# Side-chain swaps in a nanobody modelled against a Bacillus general stress protein

Target, a Bacillus general stress protein or one domain of it: MNRAESIKIGEKSMTLKNLIELYRLCRSAQHQLYICTKKTMCKIKDLLELEMFRMSNREKECLIVIEGKEAETLIRKAKSIVYQTNVQ

Starting nanobody (VHH): QVQLQESGGGLVQAGGSLRLSCAASGRTSDDYSMGWFRQAPGKEREFVTAINLSDGSTNYADSVKGRFTISRDNAKNTAYLQMNSLKPEDTAVYYCAGWVFAGGLGSRPGFYWGQGTQVTVSS

In silico complex, binder last:
């Protein structure tokens, strides 16, 4: 069983740019991306699934889940993408 | 940390019924959700249904609406999936999942898979 790591993100971080970068991060590393709301979990297989989630989502928060062998490393990179953290 | 234990799978005739259960153990938060996914041989895992344990709200995939019902027993931290009018197309490994929206208020967000239980529907 591969490891799963997650972060919660808010509506302002659920931009199309951020979601595409998250998808590409996971795809290039052969990891699976899921986006969870209170009532559902979407397996993001391609950009069409990502856009369908974005268009239908009414939640102000969701959980980003990355599943794979390097999930812990990738979730840290995902945090940098969605929060634009400045390391000073 | 949450662990999920599934039960209730098996072999059933088309038109029949099965009830799956998924019990969450360990620490749970007020805003915990549970659901099922399924994976048929050679296919990707797909969403079936989910319930939020705090408010009882539910969601169903179109392919199971009217035939499957998800419910909860909060005293046991358990979700149940009643599967009626089963079809051979429902044959799959059914995976329980649990997840928690705990960020920002001190709790860790998390997502957990169960081990999977086989459901086989024969003609």
């Amino acid at each position: 069983m591969n490891r799963a790591e997650s972060i919660k993100i808010g509506e302002k971080s659920m931009t199309l740019k951020n979601l595409i970068e998250l998808y590409r991060l996971c795809r290039s590393a052969q990891h699976q991306l899921y986006i969870c709301t209170k009532k559902t979990m979407c397996k993001i297989k391609d950009l069409l699934e990502l856009e369908m989630f974005r268009m239908s989502n009414r939640e102000k928060e969701c959980l980003i889940v990355i599943e794979g062998k390097e999930a812990e490393t990738l979730i840290r990179k995902a945090k940098s993408i969605v929060y634009q953290t400045n390391v000073q | 940390q949450v662990q999920l234990q599934e039960s209730g799978g098996g072999l059933v005739q088309a038109g029949g019924s099965l009830r799956l259960s998924c019990a969450a153990s360990g620490r749970t938060s007020d805003d915990y959700s549970m659901g099922w996914f399924r994976q048929a041989p050679g296919k990707e895992r797909e969403f079936v249904t989910a319930i939020n344990l705090s408010d009882g709200s539910t969601n169903y995939a179109d392919s199971v609406k009217g035939r499957f019902t998800i419910s909860r027993d909060n005293a046991k931290n358990t979700a149940y999936l009643q599967m009626n009018s089963l079809k051979p197309e429902d044959t799959a490994v059914y995976y329980c999942a649990g997840w928690v929206f705990a960020g920002g208020l001190g709790s860790r967000p998390g997502f957990y898979w169960g081990q999977g239980t086989q459901v086989t529907v024969s003609s």

The site centred on the target's β-strands, including residues 4–10 and 61–67, and took in the loop at 37–40 and a helix spanning 72–83. Numbering is sequential along each chain rather than by an antibody scheme. All structures and binding outcomes below were computed, and none was measured.

Each mutant was made from, and compared with, the best design up to that point, called the template. The starting nanobody, which could not be reliably placed on the target, was the first template.

## CDR3 and the target's N-terminal strand

F101G/F111Y was predicted to bind worse than the starting nanobody. Both swaps lay in CDR3, one removing an aromatic ring and the other adding a hydroxyl. Neither design had a dependable binding mode, so no contacts could explain the difference.

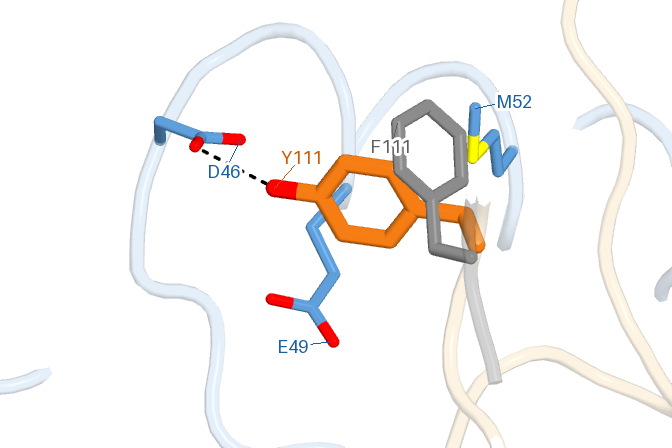
F111Y near target D46, E49 and M52, with the old binder laid onto the new pose; in close-ups the old side chain is gray, the new one orange and target residues blue. Dashes in these pictures mark polar contacts in a single prediction; the text counts only contacts that most of the models share.

F101W/P109N was predicted to stabilize the complex greatly and became the template. A defined pose emerged, with binder W101 lying against target C36, T37, K38, C62 and L63 and hydrogen-bonding through its backbone to target K8. Binder N109 only grazed target E5 and S6. The broad indole plausibly anchored the loop, although removing proline could also have freed the backbone.

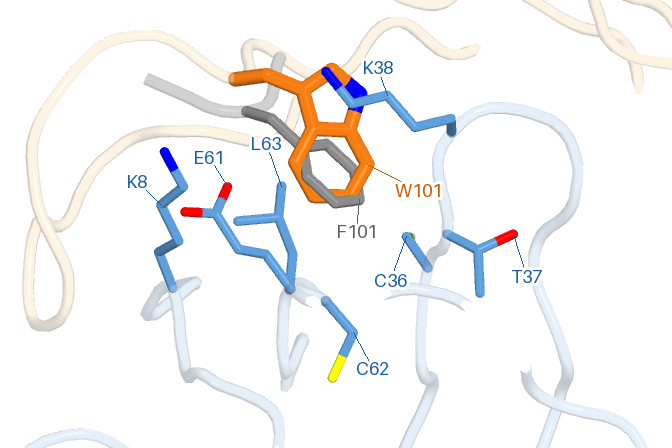
F101W with target K8, C36, T37, K38 and E61–L63.

For G106N/R108Q, the prediction was worse binding. Binder N106 kept the main-chain pairing with target K8 but exchanged a hydrogen bond to target Y83 for bonds to target N86. Binder R108 had formed salt bridges with target E5 and E72 and rested on I75, whereas glutamine made only glancing contact. Losing those charge pairs probably outweighed any relief from the nearby positive charge of target R76.

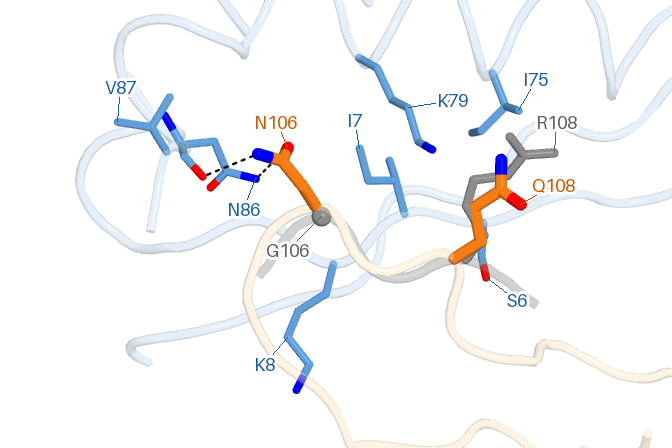
G106N/R108Q with target S6–K8, I75, K79, N86 and V87.

G104P/G110V was predicted to bind better, and both swaps entered the template. Binder V110 kept the backbone hydrogen bond to target S6 and added packing on S6, I7 and L63. Binder R108 now reached target I7, and N109 paired with the main chain of target S6. Proline, like glycine before it, scarcely met target K8, but may have stiffened the loop. The gain could not be assigned to either swap.

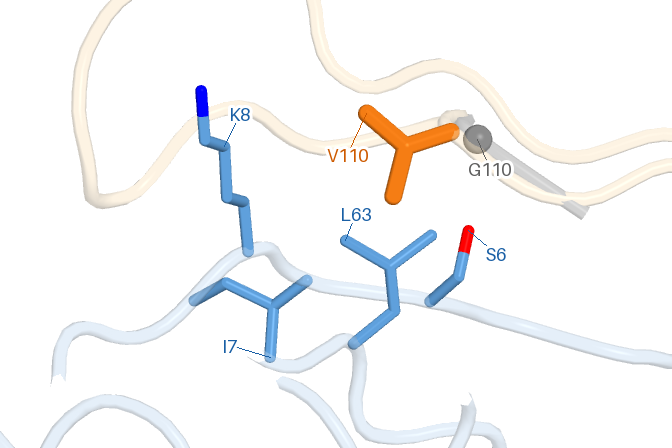
G110V with target S6, I7, K8 and L63.

## The sheet face and its neighbouring loop

S33H/W99F was predicted to destabilize the complex severely. In CDR1, H33 kept serine's hydrogen bond to the backbone of target K38 and also leaned on that residue. Binder F99 covered target C36, L63 and now M41, but had no indole NH to bond with the backbone of T37. Binder A50 and N59 lost contact with target K39, suggesting that the pair disturbed the fit around this target loop.

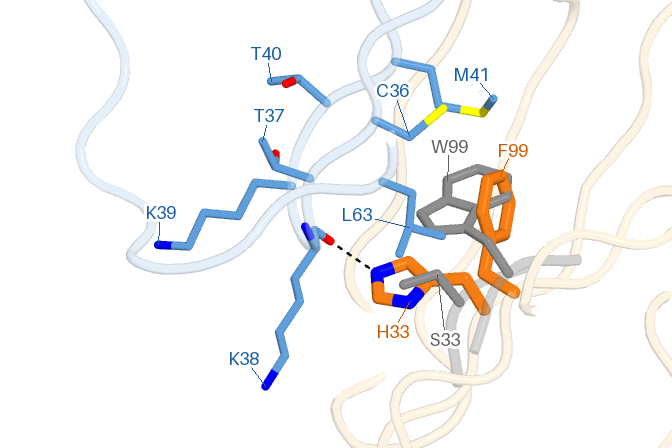
S33H/W99F with target C36–M41 and L63.

Predicted binding was also far worse with S107Y/F111L. The main-chain pairing of binder residue 107 moved from target K8 to S6. Binder F111 had covered target C36, M41 and V65, while leucine gave up C36 and shifted toward A4 and Y34. Binder residues 110 and 111 both lost their backbone bonds to target S6, consistent with CDR3 slipping along the strand.

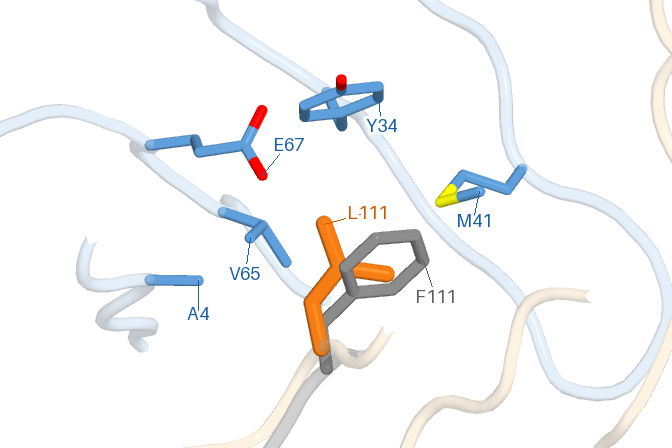
F111L with target A4, Y34, M41, V65 and E67, the old binder laid onto the new pose.

W101F/V110G was predicted to bind far worse than the template. Binder F101 retained most of tryptophan's contacts but no longer reached target C36. Binder G110 lost the packing on target I7 and L63 and the backbone bond to S6. Shrinking both side chains may have left the area around target C36 and L63 poorly covered.

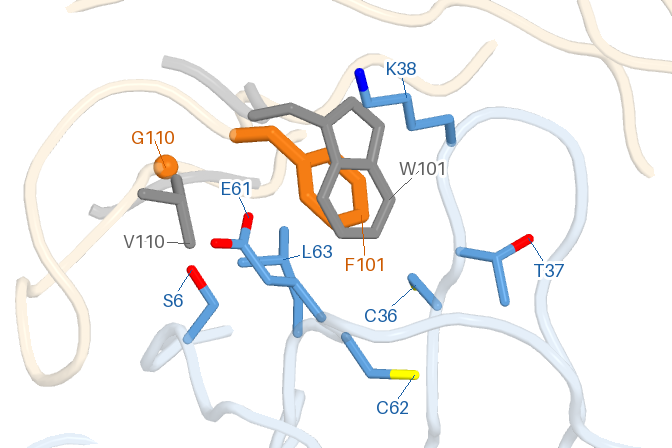
W101F/V110G with target S6, C36–K38 and E61–L63.

## The CDR3 turn and its surroundings

G106D/F111L was predicted to destabilize the complex heavily, and no reliable pose remained. In the template, the backbone of binder G106 bonded to target K8 and Y83, where a charged side chain might be hard to accommodate. F111L had kept a pose alongside S107Y, which cast suspicion on the aspartate without isolating it.

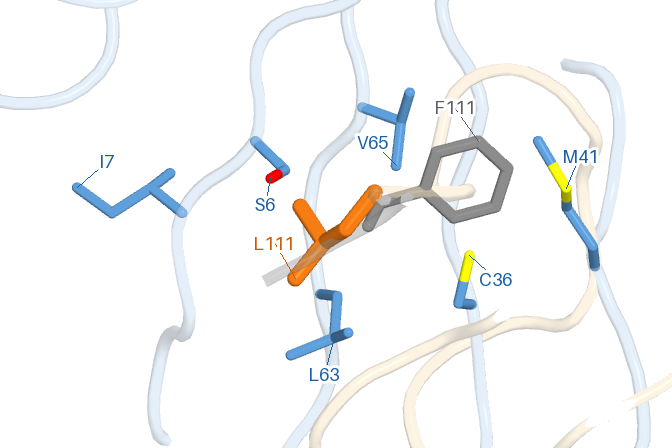
F111L with target S6, I7, C36, M41, L63 and V65, the mutant laid onto the template's pose.

With W101N/G106W, predicted binding was far worse and the nanobody again could not be placed. Asparagine is too small and polar to reproduce the indole's cover of target C36 and L63, while tryptophan at binder 106 put bulk where the main chain had approached the target closely. Either could have undone the pose.

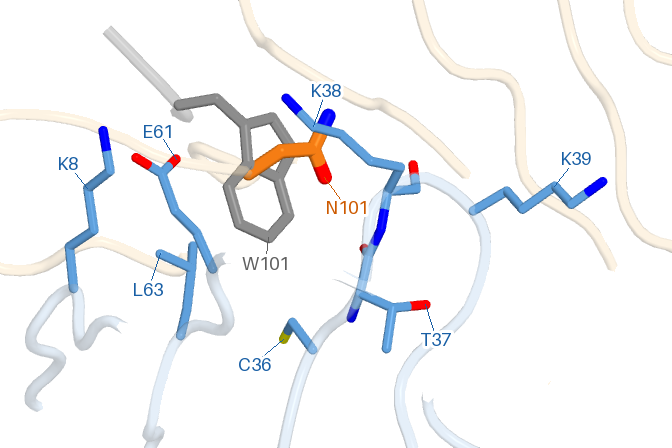
W101N with target K8, C36–K39, E61 and L63, the mutant laid onto the template's pose.

A large predicted destabilization followed S33D/A102W, which also left the binding mode undefined. Binder S33 had bonded to the backbone of target K38, and aspartate cannot donate a hydrogen bond as a hydroxyl can. Binder A102 had only brushed target K8, though that did not guarantee room for an indole.

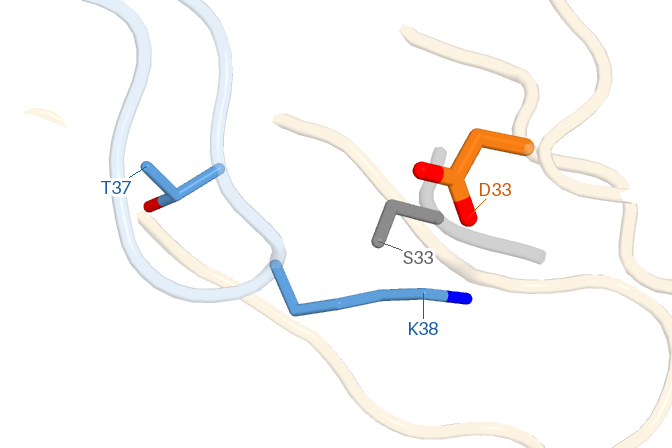
S33D with target T37 and K38.

P104D/S107E was predicted to bind far worse. Binder residue 104 stayed in marginal contact with target K8, and residue 107 kept its main-chain pairing with it, so the contacts did not explain the loss. Neither new carboxylate formed a salt bridge with that lysine.

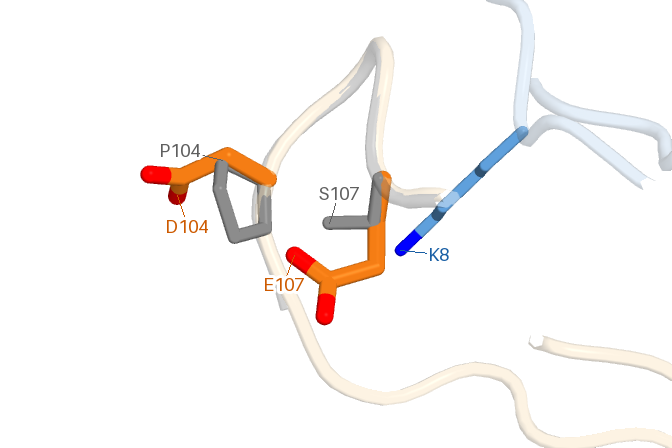
P104D/S107E with target K8.

## The CDR3 tip and the rim of the sheet

L105Y/F111M was predicted to destabilize the complex substantially. Binder L105 had nestled against target K8, G10 and E61, whereas tyrosine only skimmed K79. Binder M111, like leucine earlier, lost target C36 and the bond to S6. Binder W101 and G103 lost their backbone bonds to target K8, and framework R45 lost its salt bridge to target E67. A new bridge between binder E44 and target K45 apparently did not compensate.

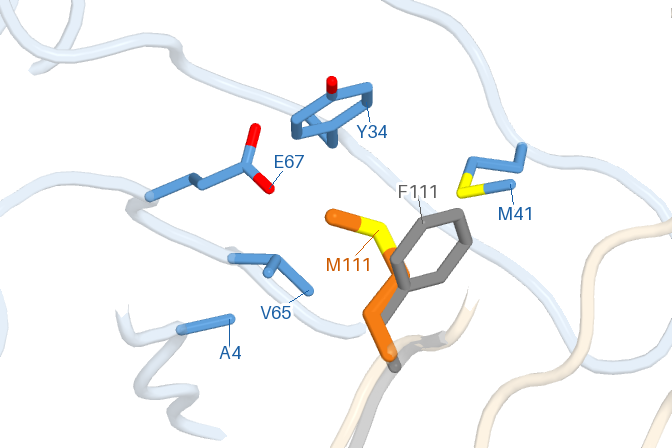
F111M with target A4, Y34, M41, V65 and E67, the old binder laid onto the new pose.

For V110W/F111V, the model predicted far worse binding. Despite its size, binder W110 hardly met target S6 and lost valine's contacts with I7 and L63. Binder V111 retained only target V65, and both positions lost their backbone bonds to S6. Moving the aromatic ring one residue along evidently did not replace its contribution, perhaps because neighbouring side chains in an extended segment point opposite ways.

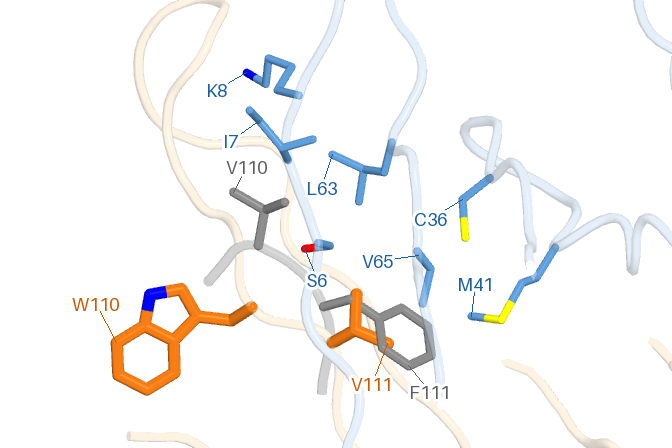
V110W/F111V with target S6–K8, C36, M41, L63 and V65.

## Contacts around target T37 and K38

D31N/W99F was predicted to bind worse. In CDR1, the salt bridge from D31 to target K38 became a neutral hydrogen bond, and S33 lost its bond to that lysine's backbone. Binder F99 again gained target M41 and gave up the bond to T37, while framework F37 and F47 changed partners. A looser hold on the target loop was a plausible cause.

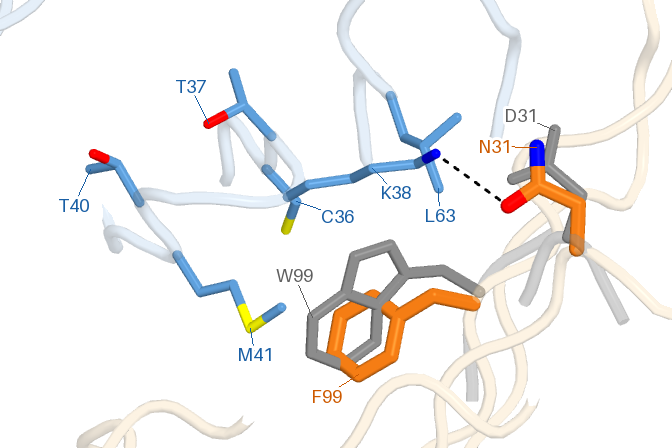
D31N/W99F with target C36–K38, T40, M41 and L63.

N52F/G106D was predicted to destabilize the complex sharply, leaving no dependable pose. Binder N52, in CDR2, had rested against target K38, where a phenyl ring might not fit. Both mutants carrying G106D had now lost their pose, which added to the suspicion of that swap, although it never appeared alone.

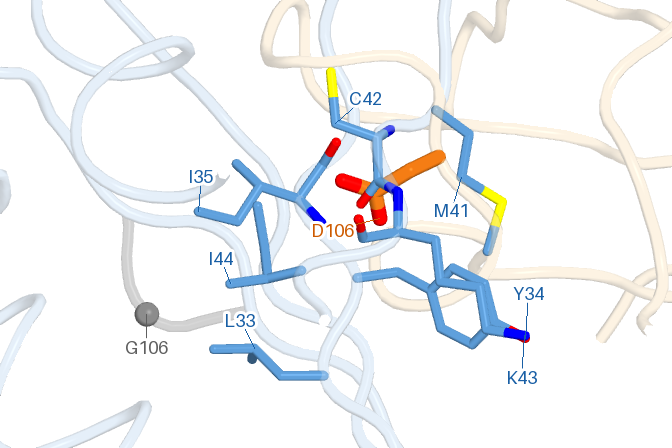
G106D with target L33–I35 and M41–I44, the mutant laid onto the template's pose.

S33E/W101Y gave far worse predicted binding and likewise no settled pose. Glutamate at binder 33, like aspartate, could not stand in for the serine hydroxyl. Tyrosine at binder 101 remained aromatic but was narrower than tryptophan and carried a polar tip toward a partly nonpolar patch. Their separate effects were unknown.

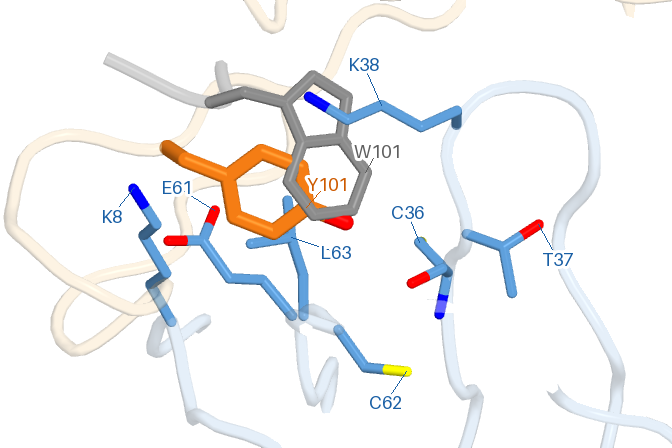
W101Y with target K8, C36–K38 and E61–L63, the mutant laid onto the template's pose.

W99T/V110G was predicted to stabilize the complex and became the template. Binder T99 still packed on target C36 and L63, though the bond to T37 was gone. Binder G110 gave up valine's packing but kept its backbone bond to target S6, which it had lost when paired with W101F. Binder N52 now bonded to the backbone of target K38, framework R45 bonded to target K43, and framework F37 reached target Y34. The smaller side chains may have let the nanobody settle differently. Neither the bond to T37 nor the valine was therefore essential.

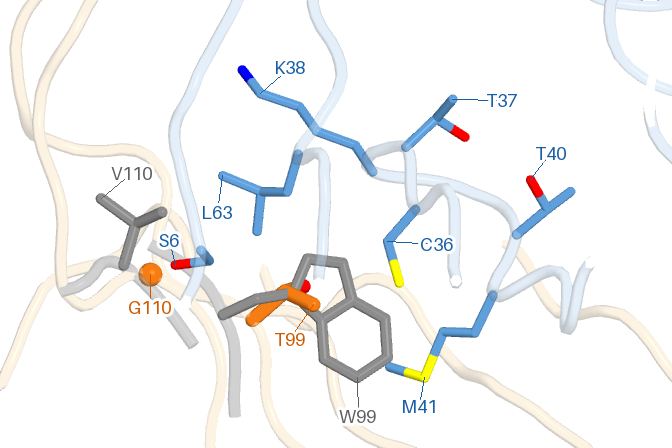
W99T/V110G with target S6, C36–K38, T40, M41 and L63.

## The resulting interface

The best design overall carried W99T/F101W/G104P/P109N, with position 110 back at its original glycine. It had a well-defined modelled interface and was predicted to bind far better than the starting nanobody.

Final nanobody: QVQLQESGGGLVQAGGSLRLSCAASGRTSDDYSMGWFRQAPGKEREFVTAINLSDGSTNYADSVKGRFTISRDNAKNTAYLQMNSLKPEDTAVYYCAGTVWAGPLGSRNGFYWGQGTQVTVSS

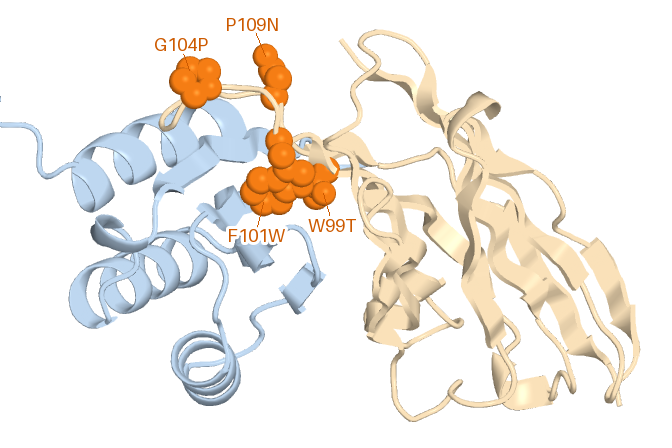
The whole final complex, with the target pale blue, the binder pale orange and side chains that differ from the start as orange spheres.

Because swaps came in pairs, preferences at single positions remained inferences. The predictions favored a CDR3 running along the target's N-terminal strand, with backbone bonds from binder 101, 103, 106 and 107 to target K8 and from 108, 110 and 111 to target S6. Glycine at binder 106 and serine at 107 suited this arrangement.

Among side chains, the predictions favored tryptophan at binder 101 over target C36–K38 and E61–L63, phenylalanine at 111 on target A4, C36 and V65, and leucine at 105 against target K8–G10. Every mutant that replaced one of these was predicted to bind worse. Compact threonine sufficed at binder 99, while 110 accepted glycine or valine depending on its partners. Framework F37, F47, Y95 and W113 extended the nonpolar cover across target M1, Y34 and M41.

Charge was favored where it had a specific partner: binder D31 with target K38, R108 with target E5 and E72, and framework E44 and R45 with target K43 and E67. Small polar S33 and N52 held the backbone of target K38. The predictions argued against acidic residues at binder 33, 104, 106 and 107, against phenylalanine at 99, and against added aromatic bulk at 52, 102, 105–107 and 110.